# Mutations in a minibinder modelled against a Neisseria ParB/Sulfiredoxin domain-containing protein

Target, a ParB/Sulfiredoxin domain-containing protein from Neisseria: MVTAKTSYLTLQKSVSIPAVARYTALIERGSIAPPVKMDGNTIVDGNHRMVAGLLCNQIPASTPGTAPLSKPRIPLRDIQPDPIDWW

Starting binder: MKKKKIKNATTLILTLLLFILQVAQVYKEKSEENKEKIIDIFEEYIKEVDPKNRPLLWEVYKSLLLLLRKGGSTEGWKEVFKIILNFFLED

Computed backbone of the complex, before any changes:
Amino acid sequence: MVTAKTSYLTLQKSVSIPAVARYTALIERGSIAPPVKMDGNTIVDGNHRMVAGLLCNQIPASTPGTAPLSKPRIPLRDIQPDPIDWW
Amino acid sequence: MKKKKIKNATTLILTLLLFILQVAQVYKEKSEENKEKIIDIFEEYIKEVDPKNRPLLWEVYKSLLLLLRKGGSTEGWKEVFKIILNFFLED
């Protein structure tokens, strides 16, 4: 059964829009983003490529990860954009 | 068809992400003149896109007008991103 996109959680408050755009451009060219790490529906690693994939309806493959208990889970729909290129 | 759909969607998403960066820059500059120019540019873009994508762009446009003309903090442009993200997450 396909997981509802509204159920994804993230451990970080923001993503870099230039970085998301870079992954979006790679998807546009037909490249496949590296796998993300997931703990259930919580993104452990790969937030930028996950956001790009979700927007483009080409969700990356996932591998298991462990979300630290100390980090608040935030609904992915609430993640904030950062206009600064983190890379 | 599947590849074409994905490619069309990614081109739209890339354009919107780059547009968000322009809006953020206009907010940082606090330029009311440039806010109106950004709105005009987006209006013209909507007229040139594939009609099937126009309903999303019109929702973004309405929110853009509200946020840019309403005034507010340098954070107001972030609502444009959230509208786009939530639109696609609900699919």
């Amino acid at each position: 059964m396909v997981t509802a996109k509204t159920s994804y959680l993230t451990l970080q408050k923001s993503v870099s829009i230039p970085a998301v755009a870079r992954y979006t451009a790679l998807i546009e060219r037909g490249s496949i983003a590296p796998p993300v790490k997931m703990d259930g529906n919580t993104i452990v690693d790969g937030n930028h490529r996950m956001v790009a994939g979700l927007l483009c309806n080409q969700i990356p493959a996932s591998t298991p990860g462990t979300a630290p208990l100390s980090k608040p889970r935030i609904p992915l729909r609430d993640i904030q954009p950062d206009p600064i290129d983190w890379w | 068809m599947k590849k074409k759909k994905i490619k069309n969607a990614t081109t739209l998403i890339l354009t919107l992400l780059l547009f968000i960066l322009q809006v953020a820059q206009v907010y940082k500059e606090k330029s009311e003149e440039n806010k109106e120019k950004i709105i005009d540019i987006f209006e013209e873009y909507i007229k040139e896109v594939d009609p099937k994508n126009r309903p999303l762009l019109w929702e973004v446009y309405k929110s853009l007008l509200l946020l840019l003309r309403k005034g507010g903090s340098t954070e107001g442009w972030k609502e444009v991103f959230k509208i786009i993200l939530n639109f696609f997450l609900e699919d």

All structures here are predicted, and every binding outcome is computed from their interfaces rather than measured.

## 1. L17Y/F88N

With L17Y/F88N, predicted affinity is much lower, and the starting binder remains the working design. Binder L17 in helix 1 originally rests against target I17, V20 and A21, while F88 in helix 4 covers target L55. The variant cannot be placed reliably. A bulky tyrosine or a polar asparagine could each spoil these nonpolar contacts.

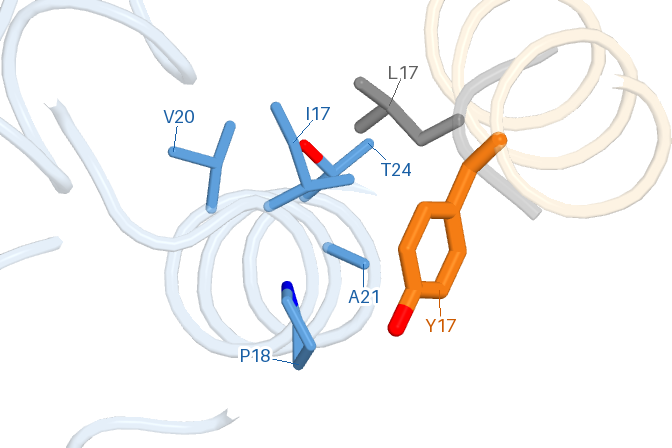
L17Y overlaid on the earlier pose near target I17, V20 and A21, with the old side chain gray, the new one orange and target residues blue. Dashes in these pictures mark polar contacts in a single prediction; the text counts only contacts that most of the models share.

## 2. I84M/F88I

I84M/F88I is predicted to destabilize the complex severely and is dropped. Both helix 4 residues originally face target L55, I84 only marginally. The replacements are hydrophobic, yet no reliable binding mode emerges, which suggests that shape matters here too.

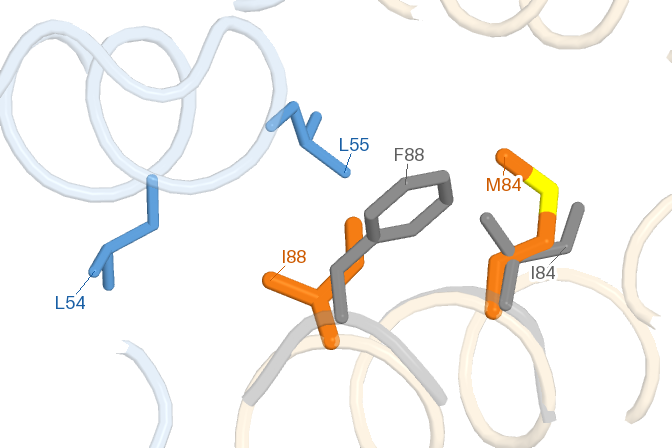
I84M/F88I beside target L54 and L55.

## 3. A9Q

A9Q is predicted to be helpful and enters the working design. The alanine in helix 1 has no consistent partner, whereas the longer glutamine hydrogen-bonds to the backbone of target L55. This bond plausibly outweighs the loss of contact between binder A24 and target P83.

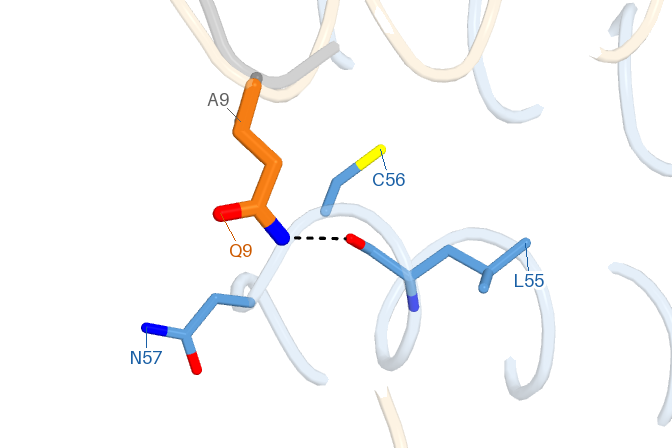
A9Q near target L55, C56 and N57.

## 4. T10A/F81W

Predicted affinity is higher for T10A/F81W, and both mutations are kept. Binder A10 preserves the threonine's contacts with target I27, E28 and C56. In helix 4, W81 retains the phenylalanine's contacts with target I17 and P81, reaches V15 and hydrogen-bonds to the I79 backbone, which a phenyl ring cannot do. Binder K7 also meets target E28, and binder A24 regains target P83. The tryptophan offers an attractive explanation, but its effect is not isolated.

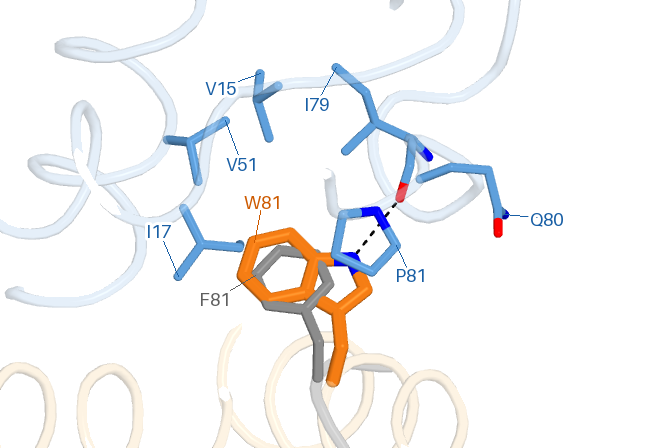
F81W among target V15, I17, I79 and P81.

## 5. W77Y/D91N

W77Y/D91N is predicted to stabilize the complex and is carried forward. Binder Y77 in helix 4 lies against target P81 and P83 as the tryptophan does, and either ring suits a proline surface. At the binder's C-terminus, N91 grazes target K5, where the aspartate has no lasting contact. These small differences do not explain the gain.

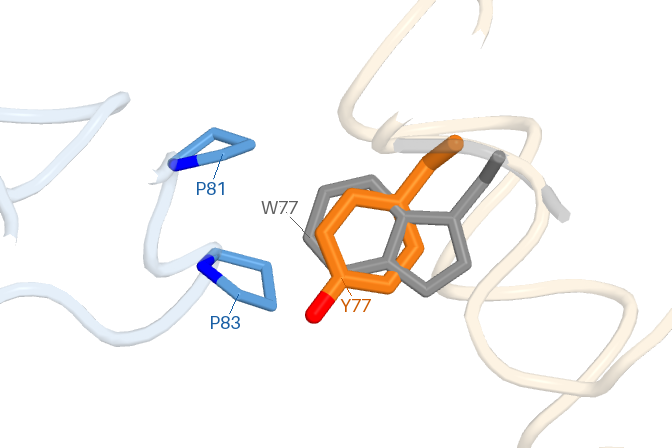
W77Y against target P81 and P83.

## 6. L14R/G71D

For L14R/G71D, predicted affinity is far lower, so the working design stands. Binder L14 covers target A21 and A25, but R14 has no stable partner, and neither residue at loop position 71 engages the target. The binder shifts, losing the Q9 hydrogen bond and bringing its R54 near the like-charged target K5. Either lost nonpolar contact or a less flexible loop could be responsible.

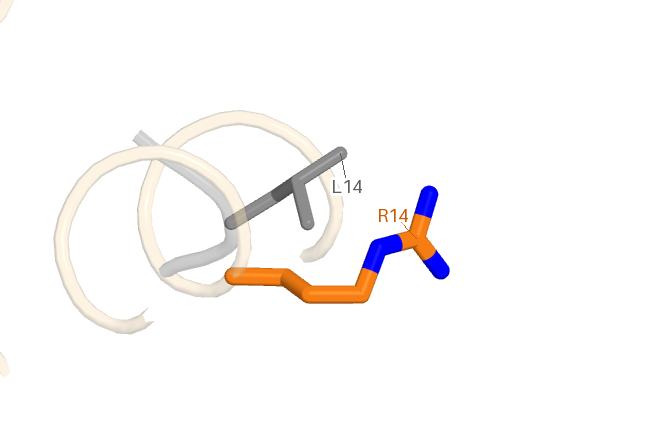
L14R with the earlier binder overlaid on the new pose, and no target residue near enough to show.

## 7. L17R/L85E

L17R/L85E is predicted to be very harmful and is discarded. Binder L17 sits on the nonpolar target I17, V20 and A21, and L85 leans on target R77. Although glutamate might pair with that arginine, the variant has no dependable placement. Burying a charge at binder position 17 is one likely cost.

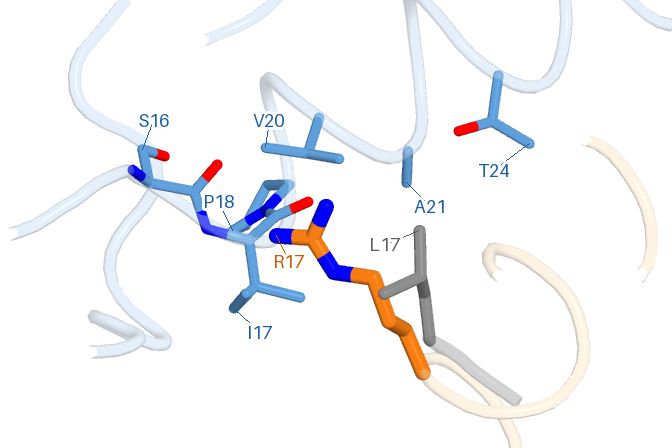
L17R overlaid on the earlier pose near target I17, V20 and A21.

## 8. I13V/G76A

I13V/G76A is predicted to be harmless, though without benefit, and is not adopted. Binder V13 keeps the isoleucine's contacts with target T24, L55 and C56, so a slightly smaller branched side chain appears sufficient. Binder position 76 has no consistent contact as glycine or alanine.

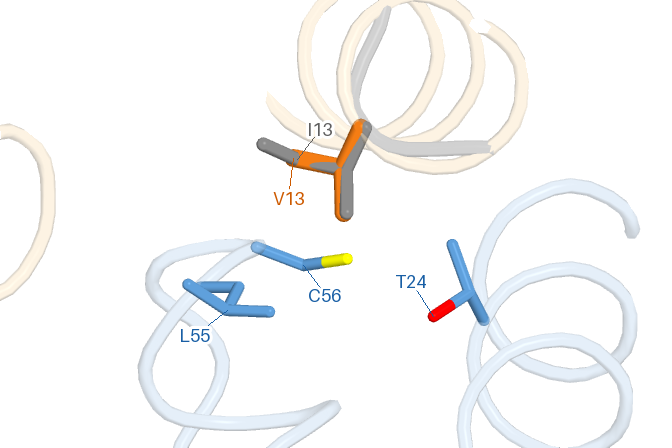
I13V beside target T24, L55 and C56.

## 9. I84W

I84W alone is predicted to destabilize the complex greatly and is rejected. Binder I84 only brushes target L55, yet with tryptophan the binding mode becomes uncertain. The large ring may crowd the interface or disturb the binder's own core.

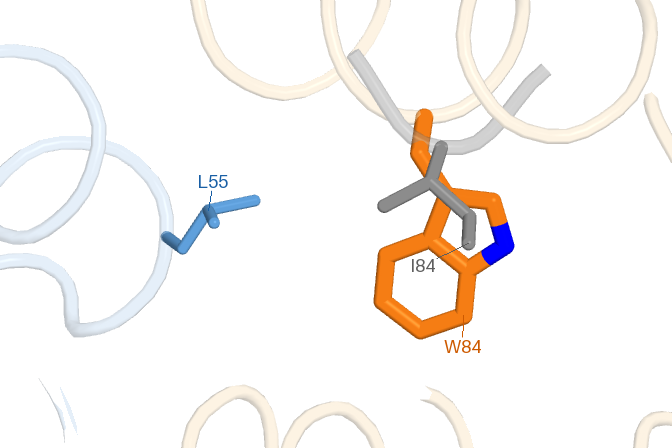
I84W near target L55.

## 10. I6Y/Q9Y

With I6Y/Q9Y, predicted affinity is much lower, and neither mutation is kept. Binder I6 originally touches target Q58, while Q9 bonds to the L55 backbone and rests on C56. Y6 merely skims target L55, and Y9 skims E28. Binder A10 also separates from target C56, suggesting that the rings loosen the start of helix 1.

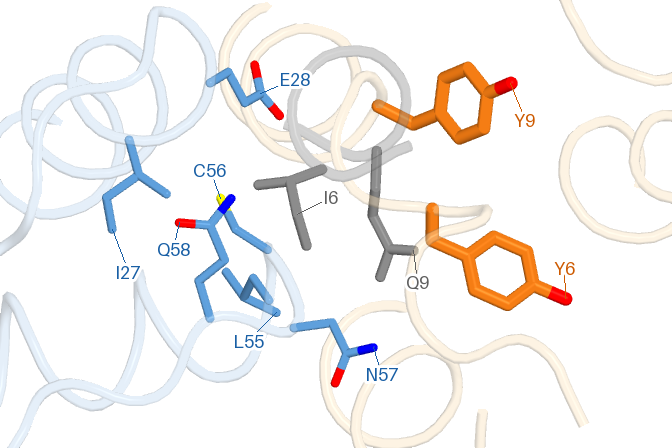
I6Y/Q9Y near target E28, L55, C56 and Q58.

## 11. I13E/L21F

I13E/L21F is predicted to be strongly harmful and is set aside. Binder E13 keeps target L55 but gives up T24 and C56, and its negative charge lies close to target E28. Of the leucine's partners, target I17, P18 and P83, binder F21 retains only P18. The Q9 hydrogen bond also disappears. Charge repulsion at a nonpolar site is a plausible cause.

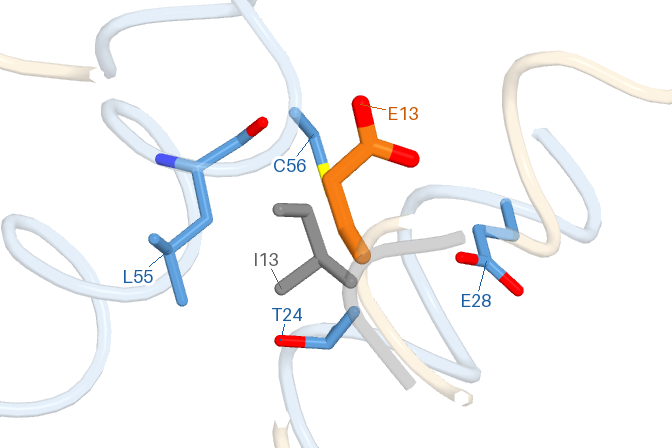
I13E near target T24, E28, L55 and C56.

## 12. Q9W/A10L

Predicted affinity is far lower for Q9W/A10L, leaving the working design unchanged. Binder W9 still bonds to the target L55 backbone, and L10 still meets target I27, E28 and C56. Binder N86 and E90 even gain a hydrogen bond and a salt bridge, respectively, with target R77. However, binder I6 and K7 lose target Q58 and E28. Added bulk may displace the helix end, though the contacts hardly explain so large a drop.

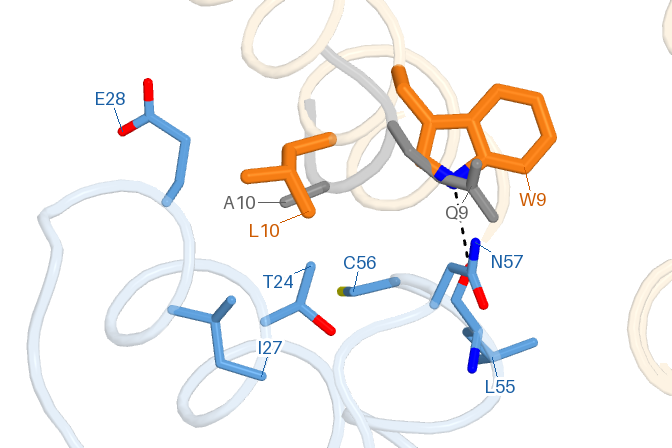
Q9W/A10L against target I27, E28, L55 and C56.

## 13. K82F

K82F leaves predicted affinity about the same and is not retained. The lysine in helix 4 has no regular partner, while phenylalanine lies along target D78, I79, Q80 and P81. Extra contact with this partly polar stretch seems to add little.

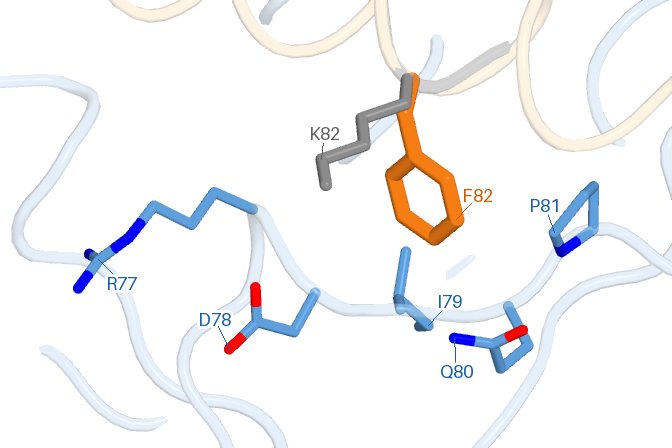
K82F alongside target D78, I79, Q80 and P81.

## 14. A24E/L85Y

A24E/L85Y is predicted to destabilize the complex substantially and is dropped. Binder E24 loses the alanine's contact with target P83. Y85 keeps target R77, adds L55, L76 and I79, and hydrogen-bonds to the L76 backbone. The binder shifts, however, and its I6, K7 and Q9 lose their previous contacts. The local gains may come at the expense of the overall fit.

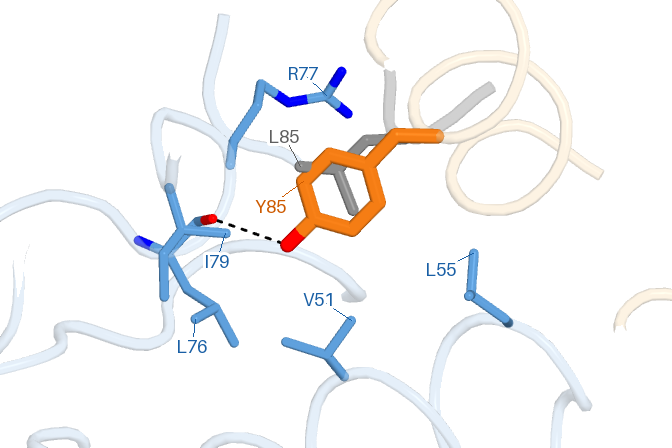
L85Y among target L55, L76, R77 and I79.

## 15. L14R

On its own, L14R is predicted to be harmless but no better, and it is not kept. The arginine gives up target A21, retains A25 and forms a salt bridge with E28, perhaps compensating for lost nonpolar contact. The large drop in variant 6 therefore points to G71D or to the combination.

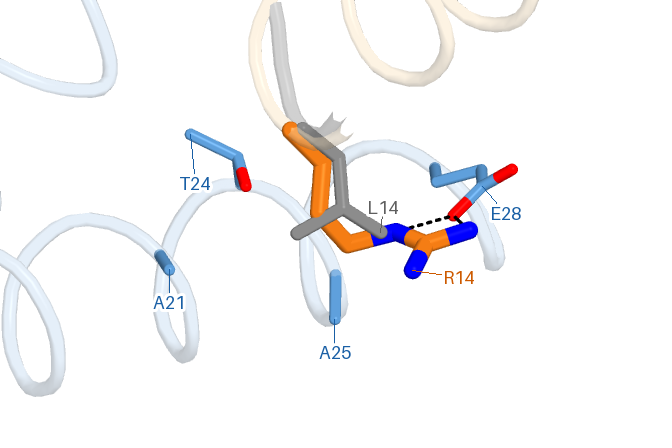
L14R near target A21, A25 and E28.

## 16. I13P/E90A

Predicted affinity is lower with I13P/E90A, and the working design stays. Binder P13 holds target L55 but loses T24 and C56, while position 90 only grazes target T6 before and after. Proline may distort helix 1, consistent with binder I6, K7 and Q9 losing their earlier contacts.

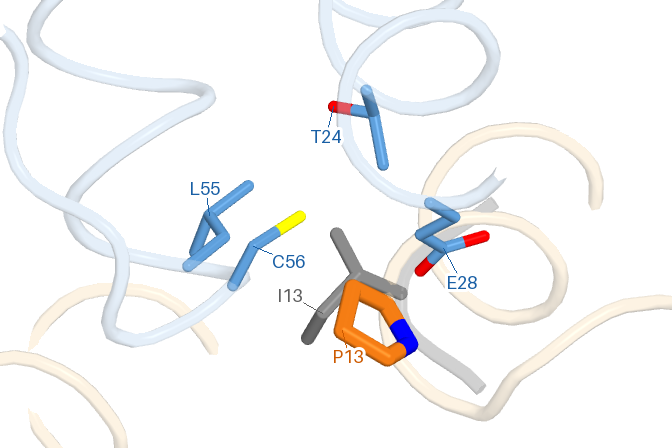
I13P near target T24, L55 and C56.

## 17. L14M/L21F

L14M/L21F is predicted to be neutral and is not adopted. Binder M14 trades target A21 for T24 and keeps A25. F21 keeps target P18 and P83 but loses I17, as does binder W81. Tolerance of L21F here suggests that I13E is the main liability in variant 11.

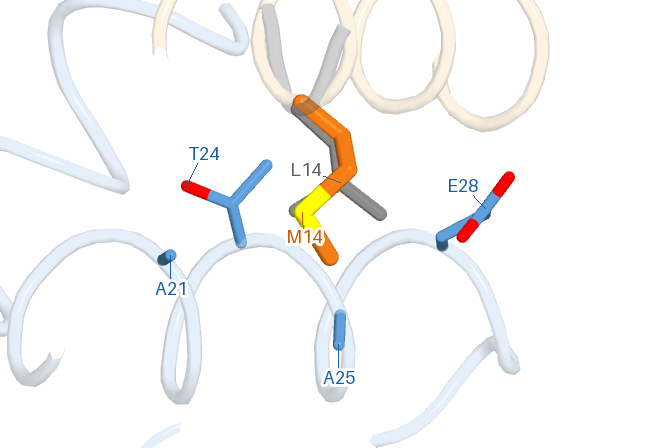
L14M near target A21, T24 and A25.

## Final design and target preferences

The best design is variant 5, carrying A9Q/T10A/W77Y/F81W/D91N. Its predicted affinity is much higher than that of the starting binder, and its interface is modelled with confidence.

Final binder: MKKKKIKNQATLILTLLLFILQVAQVYKEKSEENKEKIIDIFEEYIKEVDPKNRPLLWEVYKSLLLLLRKGGSTEGYKEVWKIILNFFLEN

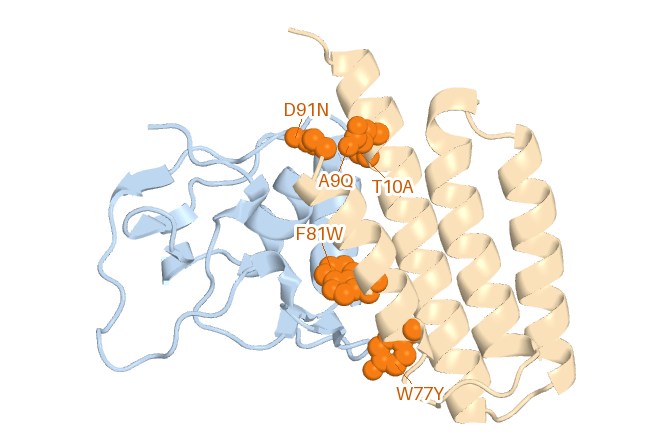
The final complex, with the target pale blue, the binder pale orange and the mutated side chains as orange spheres.

The predictions favor a largely hydrophobic face built from binder helices 1 and 4. In helix 1, they favor glutamine at 9 to reach the target L55 backbone, a small residue at 10, isoleucine or valine at 13, and leucine at 17 against target I17, V20 and A21. Binder T11 hydrogen-bonds to target E28 in both the starting and final models. Position 14 accepts leucine, methionine or arginine, and 21 can accept phenylalanine.

In helix 4, the favored residues are tyrosine at 77 against target P81 and P83, tryptophan at 81 for nonpolar contact and a bond to the target I79 backbone, and the original I84, L85 and F88 near target L55 and R77.

The predictions disfavor tryptophan at binder position 84. Less certainly, because the mutations come in pairs, they disfavor bulky residues at 6, 9 and 10, glutamate or proline at 13, aspartate at 71, and the replacements tried at 17, 24, 85 and 88. Added contacts alone do not ensure higher predicted affinity, particularly when the start of helix 1 loses its hold on the target.